Student: How does a nanobody grip a greasy helical patch bordered by charges and exposed backbone? The target is an HPr family phosphocarrier protein from Oscillospiraceae.

Target: MIQKVKIAGVQQIKALVDAACGLDSDVGVHDANGEIADAKSILGILRLDYSRPVQIVSENERALRICVRAVTA

Starting nanobody: EVQLVESGGGLVQPGRSLTLSCAASGFSNDDVLHGWYRQAPGKQRELVAAIMGGRTEYADSVKGRFTISRDNAKNSIYLQMNSLRPEDTALYYCAAQVVEDYIPKRYWGQGTQVTVSS

Computed backbone of the complex, before any changes:
Amino acid sequence: MIQKVKIAGVQQIKALVDAACGLDSDVGVHDANGEIADAKSILGILRLDYSRPVQIVSENERALRICVRAVTA
Amino acid sequence: EVQLVESGGGLVQPGRSLTLSCAASGFSNDDVLHGWYRQAPGKQRELVAAIMGGRTEYADSVKGRFTISRDNAKNSIYLQMNSLRPEDTALYYCAAQVVEDYIPKRYWGQGTQVTVSS
């Protein structure tokens, strides 16, 4: 399950990481260049390109919804 | 304008310590995602440490030896490097992920040289 989002601010990046770290389920972030990061890993998150929309990816539908709301709130 | 200025590099013997500093200006530091990168001659730039909020994370190659920290009052981040090895020889860059005019941007400092040699 995948949701594409545009990251427009560092608060959204922080909100995403905080939300993902509160979950037991895995949440991935894929940038438009094909780089993939664990949303719980700030090393991975720092490597991504946010100039274009990124994909938030999870096999857990609830985890995806929580993370997407954190970014879009 | 966003600026990052590194300092604290130098020549040291193996096993010694150095503290790198990165003075930031032109943005709020509270929730900025900062990192330290390094680039050795002939190699690709490597991310070694990151900090955002209260979270820190390190590459396996430096875990247990390097510590990233932030002083919000001084708008600065630091890299404490202990037990230095010749393999740590590199140009070290401070980086910040920020938002400028609603566009996420990554900014780099000029770099500070760390040379570890007997």
């Amino acid at each position: 399950m995948i949701q594409k989002v545009k990251i427009a601010g560092v608060q959204q990046i922080k909100a995403l990481v905080d939300a993902a770290c509160g979950l037991d389920s895995d949440v991935g972030v894929h940038d438009a260049n094909g780089e993939i990061a664990d949303a719980k890993s700030i090393l991975g998150i720092l490597r991504l390109d946010y100039s274009r929309p990124v994909q938030i990816v999870s096999e857990n539908e609830r985890a995806l919804r929580i993370c997407v709301r954190a970014v879009t709130a | 304008e966003v600026q990052l200025v590194e300092s604290g590099g130098g020549l040291v013997q193996p096993g010694r310590s150095l503290t790198l500093s990165c003075a930031a200006s032109g943005f709020s530091n509270d929730d900025v995602l900062h990192g330290w990168y390094r680039q050795a001659p002939g190699k690709q730039r490597e991310l070694v440490a990151a900090i955002m909020g209260g979270r820190t994370e390190y590459a396996d190659s430096v875990k247990g030896r390097f510590t990233i920290s932030r002083d919000n009052a001084k708008n600065s981040i630091y890299l404490q490097m202990n037990s230095l090895r010749p393999e740590d020889t590199a140009l070290y860059y401070c980086a910040a992920q920020v938002v400028e005019d609603y566009i996420p941007k990554r900014y780099w400092g000029q770099g500070t040289q760390v040379t570890v040699s007997s």

Tutor: It must cover the hydrocarbon while giving buried polar groups partners. Every structure here, like every gain, loss or neutral effect, is computed rather than measured. Numbering is sequential, not by antibody convention, and only the binder is mutated.

Student: What about Asp31 to Leu, Ala50 to Thr and Arg55 to Trp together?

Tutor: Asp31 hydrogen-bonds to target Gln11, Ala50 touches target Ile42 and Leu43, and Arg55 pairs with target Asp18. Computed binding falls steeply, with no reliable pose, so the start remains the incumbent. Lost polar contacts or crowding could be responsible.

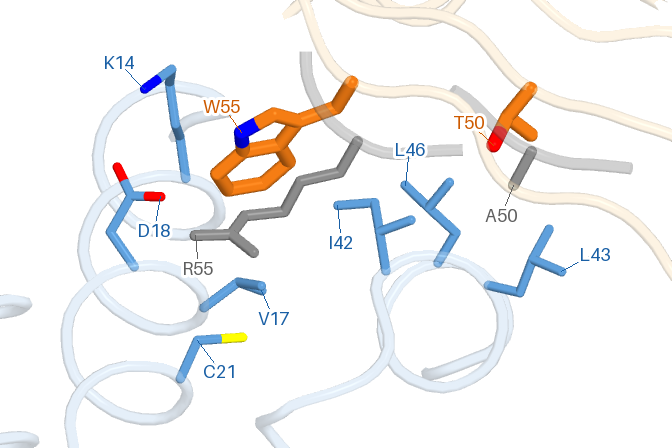
Arg55 to Trp and Ala50 to Thr near target Asp18 and Ile42, with old side chains gray, new ones orange and target residues blue. Dashes in these pictures mark polar contacts in a single prediction; only those that persist from model to model count as bonds in the text.

Student: And Val99 to Asp, in CDR3?

Tutor: Valine rests on target Ala8 and Gly9. The mutation is predicted to be strongly advantageous and is kept. Aspartate hydrogen-bonds to the backbone of target Val10, plausibly capping the start of that helix. Binder Gln97 also gains bonds to target backbone.

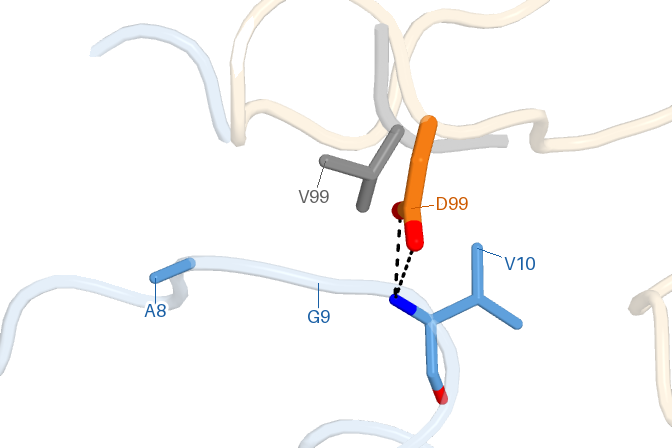
Val99 to Asp beside target Ala8, Gly9 and Val10.

Student: Ala50 to Trp, in CDR2?

Tutor: Alanine sits against target Ile42 and Leu43. Tryptophan is computed to be very unfavorable. No dependable pose emerges; the ring probably lacks room.

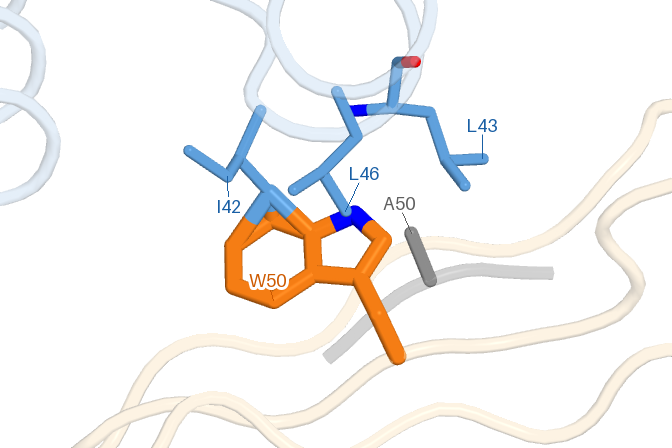
Ala50 to Trp near target Ile42, Leu43 and Leu46.

Student: Gly53 to Lys, Glu57 to Arg and Ala59 to Leu?

Tutor: Gly53 has no stable contact and Ala59 grazes target Leu43, but Glu57 hydrogen-bonds to target Ser41 and the backbone of Ile42 and Leu43. The mutant is predicted to be severely damaging, and its placement is uncertain. Charge reversal at 57 is a likely cause, though not isolated.

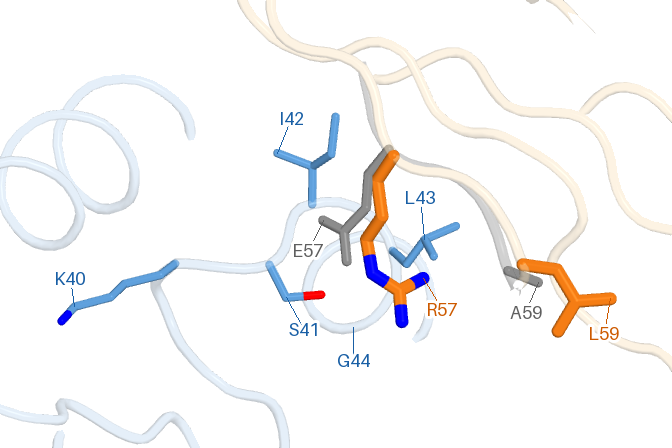
Glu57 to Arg and Ala59 to Leu, laid onto the incumbent's pose near target Ser41, Ile42 and Leu43.

Student: What does Arg55 to Ser do?

Tutor: This CDR2 arginine lies across target Val17, Cys21 and Ile42, forming a salt bridge with Asp18. Computed binding goes down. Serine only brushes Ile42, apparently too short to reach the rest.

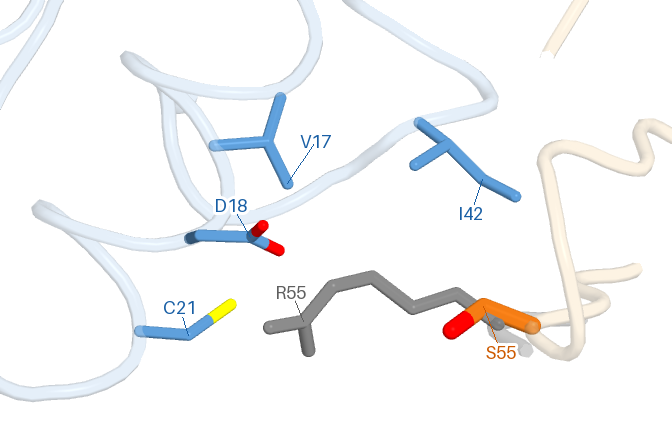
Arg55 to Ser near target Val17, Asp18, Cys21 and Ile42.

Student: Gln97 to Leu, in CDR3?

Tutor: Glutamine touches target Leu46 and Tyr50 and hydrogen-bonds to the backbone of Leu46 and Leu48. Computed binding goes up, making this the incumbent. Leucine keeps the packing without those bonds, suggesting that hydrophobic fit matters more here.

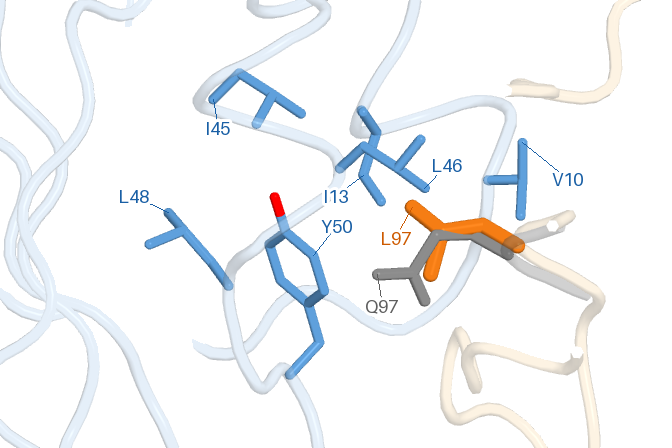
Gln97 to Leu beside target Leu46, Leu48 and Tyr50.

Student: His34 to Arg, Gly35 to Lys and Pro104 to Val?

Tutor: The first two, in CDR1, skim target Leu46; Pro104, in CDR3, nestles among target Ile7, Gly9, Ile13 and Tyr50. The combination is computed to be highly unfavorable, with no trustworthy pose. Buried charges or a reshaped loop might explain it.

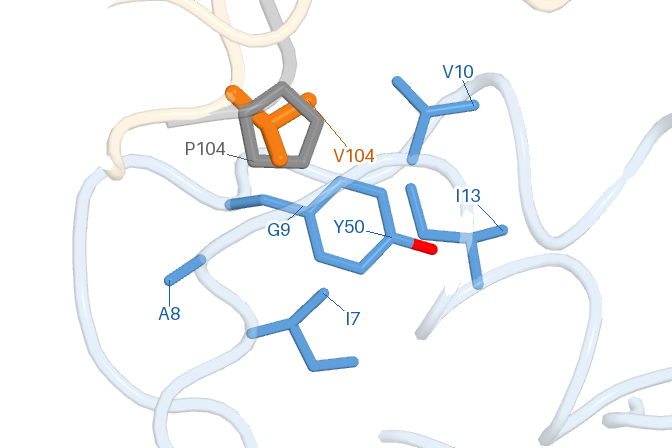
Pro104 to Val among target Ile7, Gly9, Ile13 and Tyr50.

Student: How about Ile103 to Ala?

Tutor: This CDR3 isoleucine touches target Ser51. Alanine is predicted to be tolerated, and the incumbent stays. It touches target Tyr50 instead, so bulk here seems dispensable.

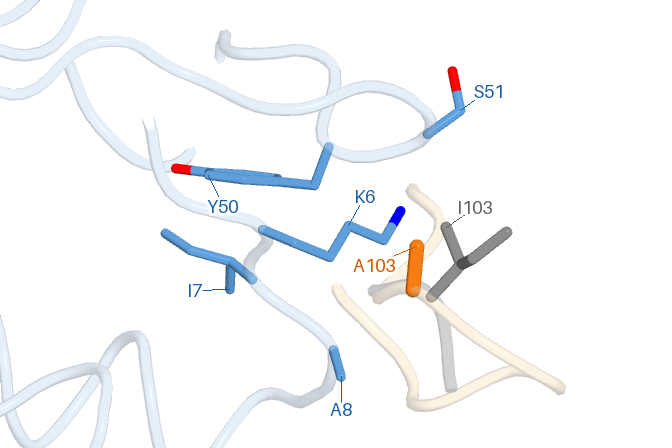
Ile103 to Ala near target Tyr50 and Ser51.

Student: Leu33 to Phe, in CDR1?

Tutor: Leucine meets target Ile42, Ile45 and Leu46. Computed binding drops. The ring reaches target Val10, Ile13 and Lys14 but leaves Leu46, perhaps wedging awkwardly between the helices.

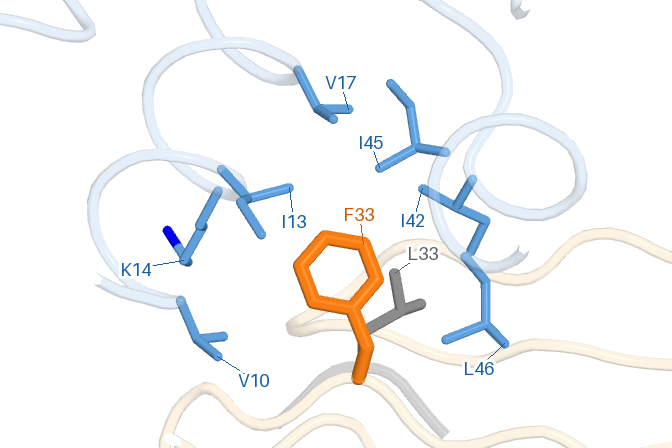
Leu33 to Phe amid target Val10, Ile13, Ile42 and Leu46.

Student: Arg106 to Ser, in CDR3?

Tutor: Arginine lies against target Leu46 and Arg47 and hydrogen-bonds to their backbone. Computed binding is essentially unchanged, and arginine stays. Serine merely grazes Leu46, so those bonds apparently add little overall.

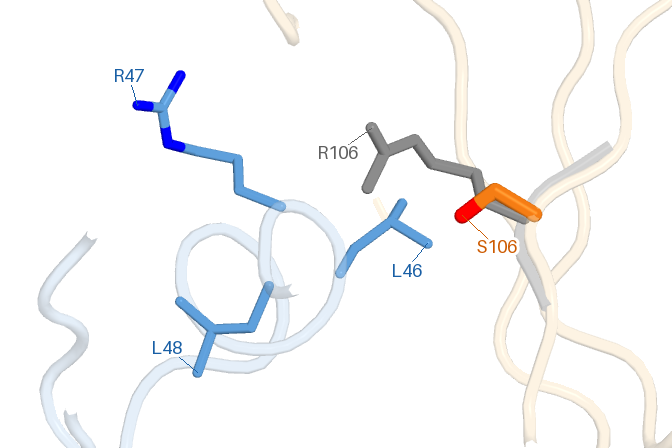
Arg106 to Ser beside target Leu46, Arg47 and Leu48.

Student: And Arg55 to Gly?

Tutor: Arginine holds target Asp18 and covers Val17, Cys21 and Ile42. Glycine is predicted to be damaging. As with serine, only a faint Ile42 contact survives; lost charge and lost packing may both matter.

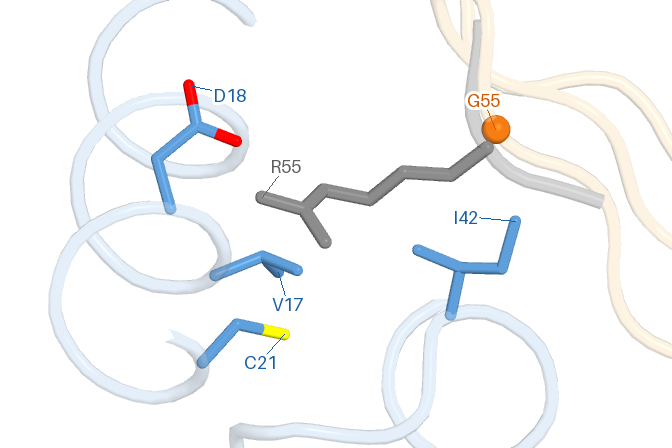
Arg55 to Gly near target Val17, Asp18 and Ile42.

Student: What happens with Gly35 to Ala?

Tutor: Glycine just reaches target Leu46. Alanine is computed to be unfavorable. It makes the same light contact, while binder Leu33, Ala50 and Glu57 lose contacts, as though the methyl nudges the partners out of register.

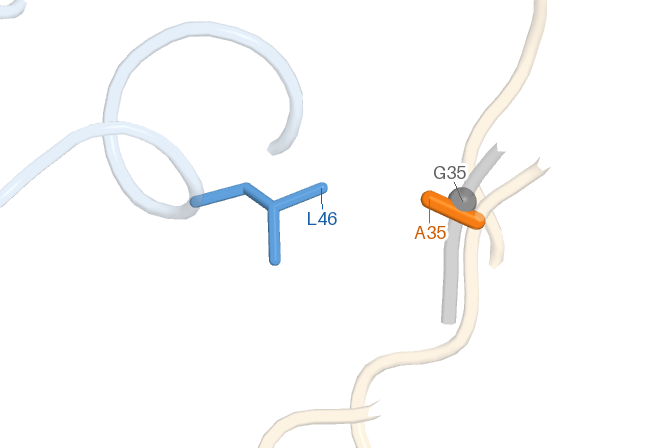
Gly35 to Ala beside target Leu46.

Student: Met52 to Tyr, in CDR2?

Tutor: Methionine lies among target Lys14, Val17 and Ile42. Computed binding goes down sharply. Tyrosine touches the same residues, so the contacts do not explain it.

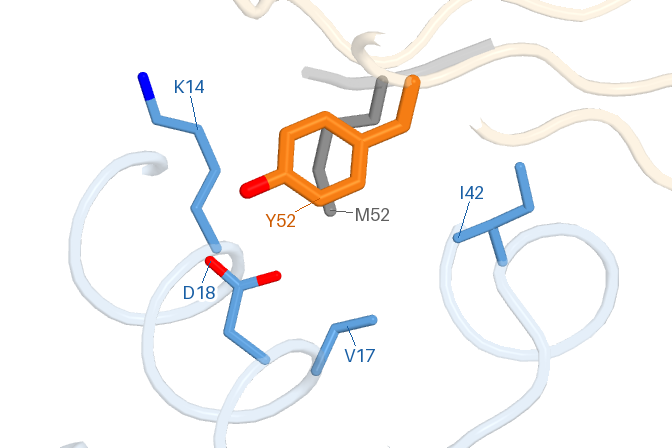
Met52 to Tyr among target Lys14, Val17 and Ile42.

Student: Arg106 to Lys?

Tutor: Arginine bonds to the backbone of target Leu46 and Arg47. The swap is predicted to be neutral and is not kept. Lysine preserves those bonds, as expected of another long, flexible donor.

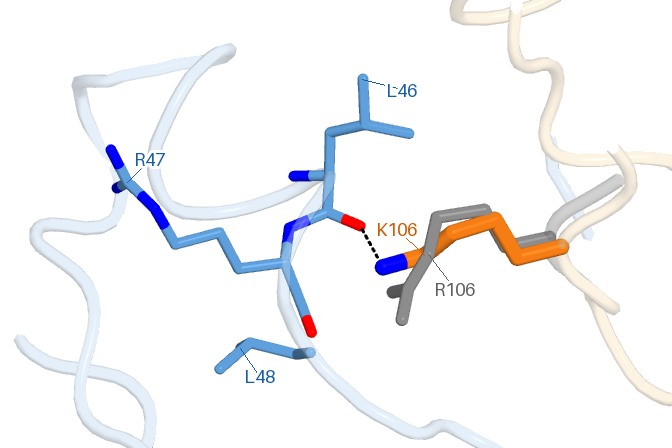
Arg106 to Lys beside target Leu46 and Arg47.

Student: Val32 to Leu, Gly53 to Arg and Tyr58 to Phe?

Tutor: Val32 skims target Val10, Tyr58 skims target Leu43, and Gly53 has no lasting partner. Together the mutations are predicted to be damaging. Leu32 settles against Val10 and Phe58 still skims Leu43. Arg53 pairs with target Asp18 but approaches target Lys14, so repulsion may contribute.

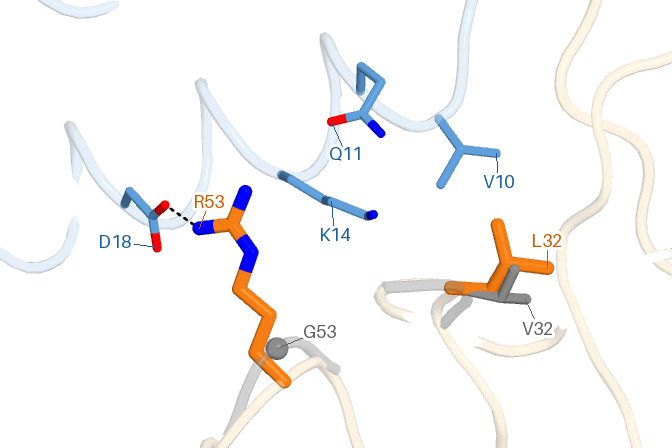
Gly53 to Arg and Val32 to Leu near target Val10, Lys14 and Asp18.

Student: How does Leu97 to Trp fare?

Tutor: Leucine rests on target Leu46 and Tyr50. Tryptophan is computed to be unfavorable. It bonds to the Leu46 backbone but loses Tyr50, and binder Leu33 changes partners, suggesting that the ring is too large.

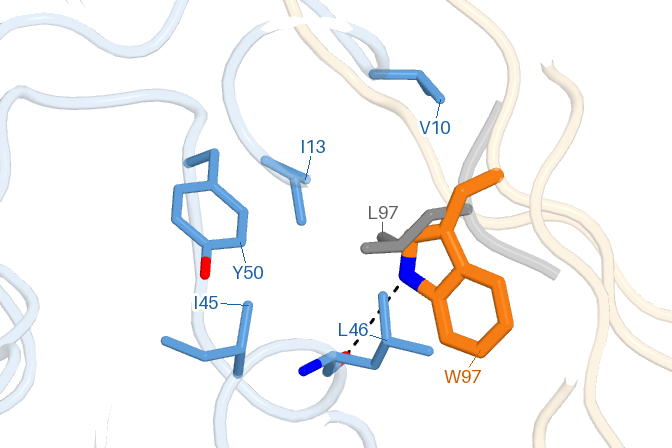
Leu97 to Trp near target Leu46 and Tyr50.

Student: Asn29 to Val, Leu33 to Gly and His34 to Ala, all in CDR1?

Tutor: Asn29 has no stable contact, Leu33 meets target Ile42, Ile45 and Leu46, and His34 grazes Leu46. Computed binding goes up, and this mutant becomes the incumbent. Val29 still lacks a partner, Gly33 and Ala34 touch only lightly, and binder Met52 gains target Ile13 while some other contacts vanish. Relieved crowding is possible, but no single mutation can be credited.

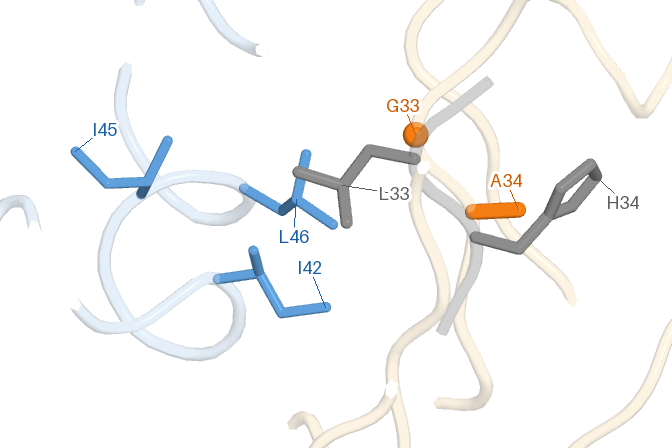
Leu33 to Gly and His34 to Ala near target Ile42, Ile45 and Leu46.

Student: Arg106 to Tyr?

Tutor: Arginine now bonds to the backbone of target Leu46, Arg47 and Leu48. Tyrosine is predicted to be damaging. It keeps those bonds and adds packing against Leu46, leaving the loss unexplained.

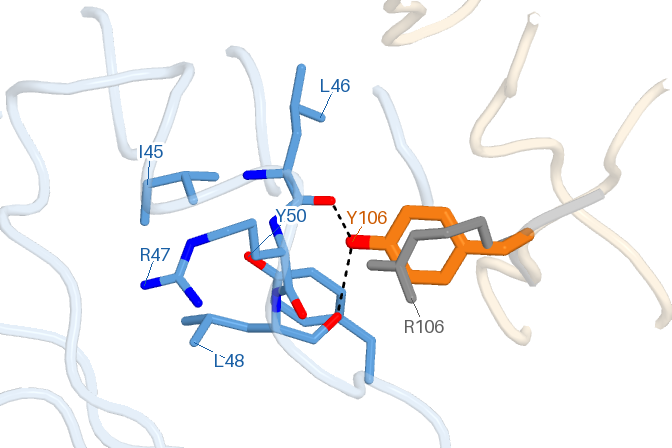
Arg106 to Tyr beside target Leu46, Arg47 and Leu48.

Student: Which design ranks highest?

Tutor: The one carrying Val99 to Asp, Gln97 to Leu, Asn29 to Val, Leu33 to Gly and His34 to Ala. Its predicted binding is far better than the start's, and its interface is confidently modelled.

Best design: EVQLVESGGGLVQPGRSLTLSCAASGFSVDDVGAGWYRQAPGKQRELVAAIMGGRTEYADSVKGRFTISRDNAKNSIYLQMNSLRPEDTALYYCAALVDEDYIPKRYWGQGTQVTVSS

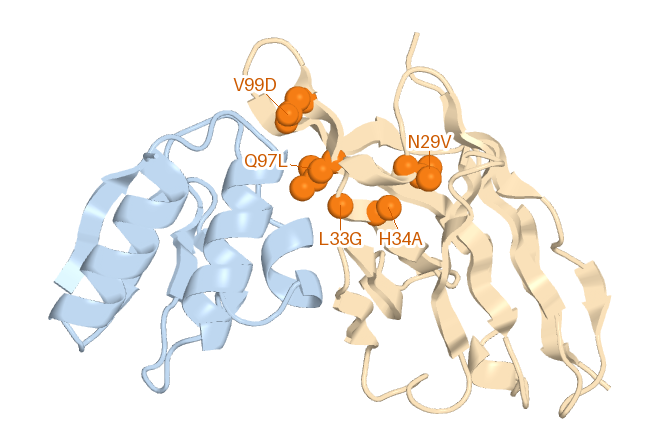
The final complex, with the target pale blue, the binder pale orange and side chains that differ from the start as orange spheres.

Student: So what does this target want?

Tutor: The predictions favor a closely fitted hydrophobic center with polar anchors around it. Binder Asp99 offers a carboxylate to the backbone of target Val10, and Glu57 does likewise around target Ser41 and Ile42, though it is never varied alone. Binder Arg55 supplies length and positive charge for target Val17 and Asp18.

In the center, they favor moderate nonpolar side chains: Met52 against target Val17 and Ile42, Leu97 against target Leu46 and Tyr50, and probably Pro104 against target Ile7 and Ile13. Binder positions 35 and 50 do best small, as may 33 and 34. Position 103 accepts alanine, and 106 accepts serine or lysine.

They disfavor shortening Arg55 and the aromatic replacements tried at binder positions 33, 50, 52, 97 and 106. Every mutant adding positive charge to CDR1 or CDR2 also ranks lower, although each carries several mutations.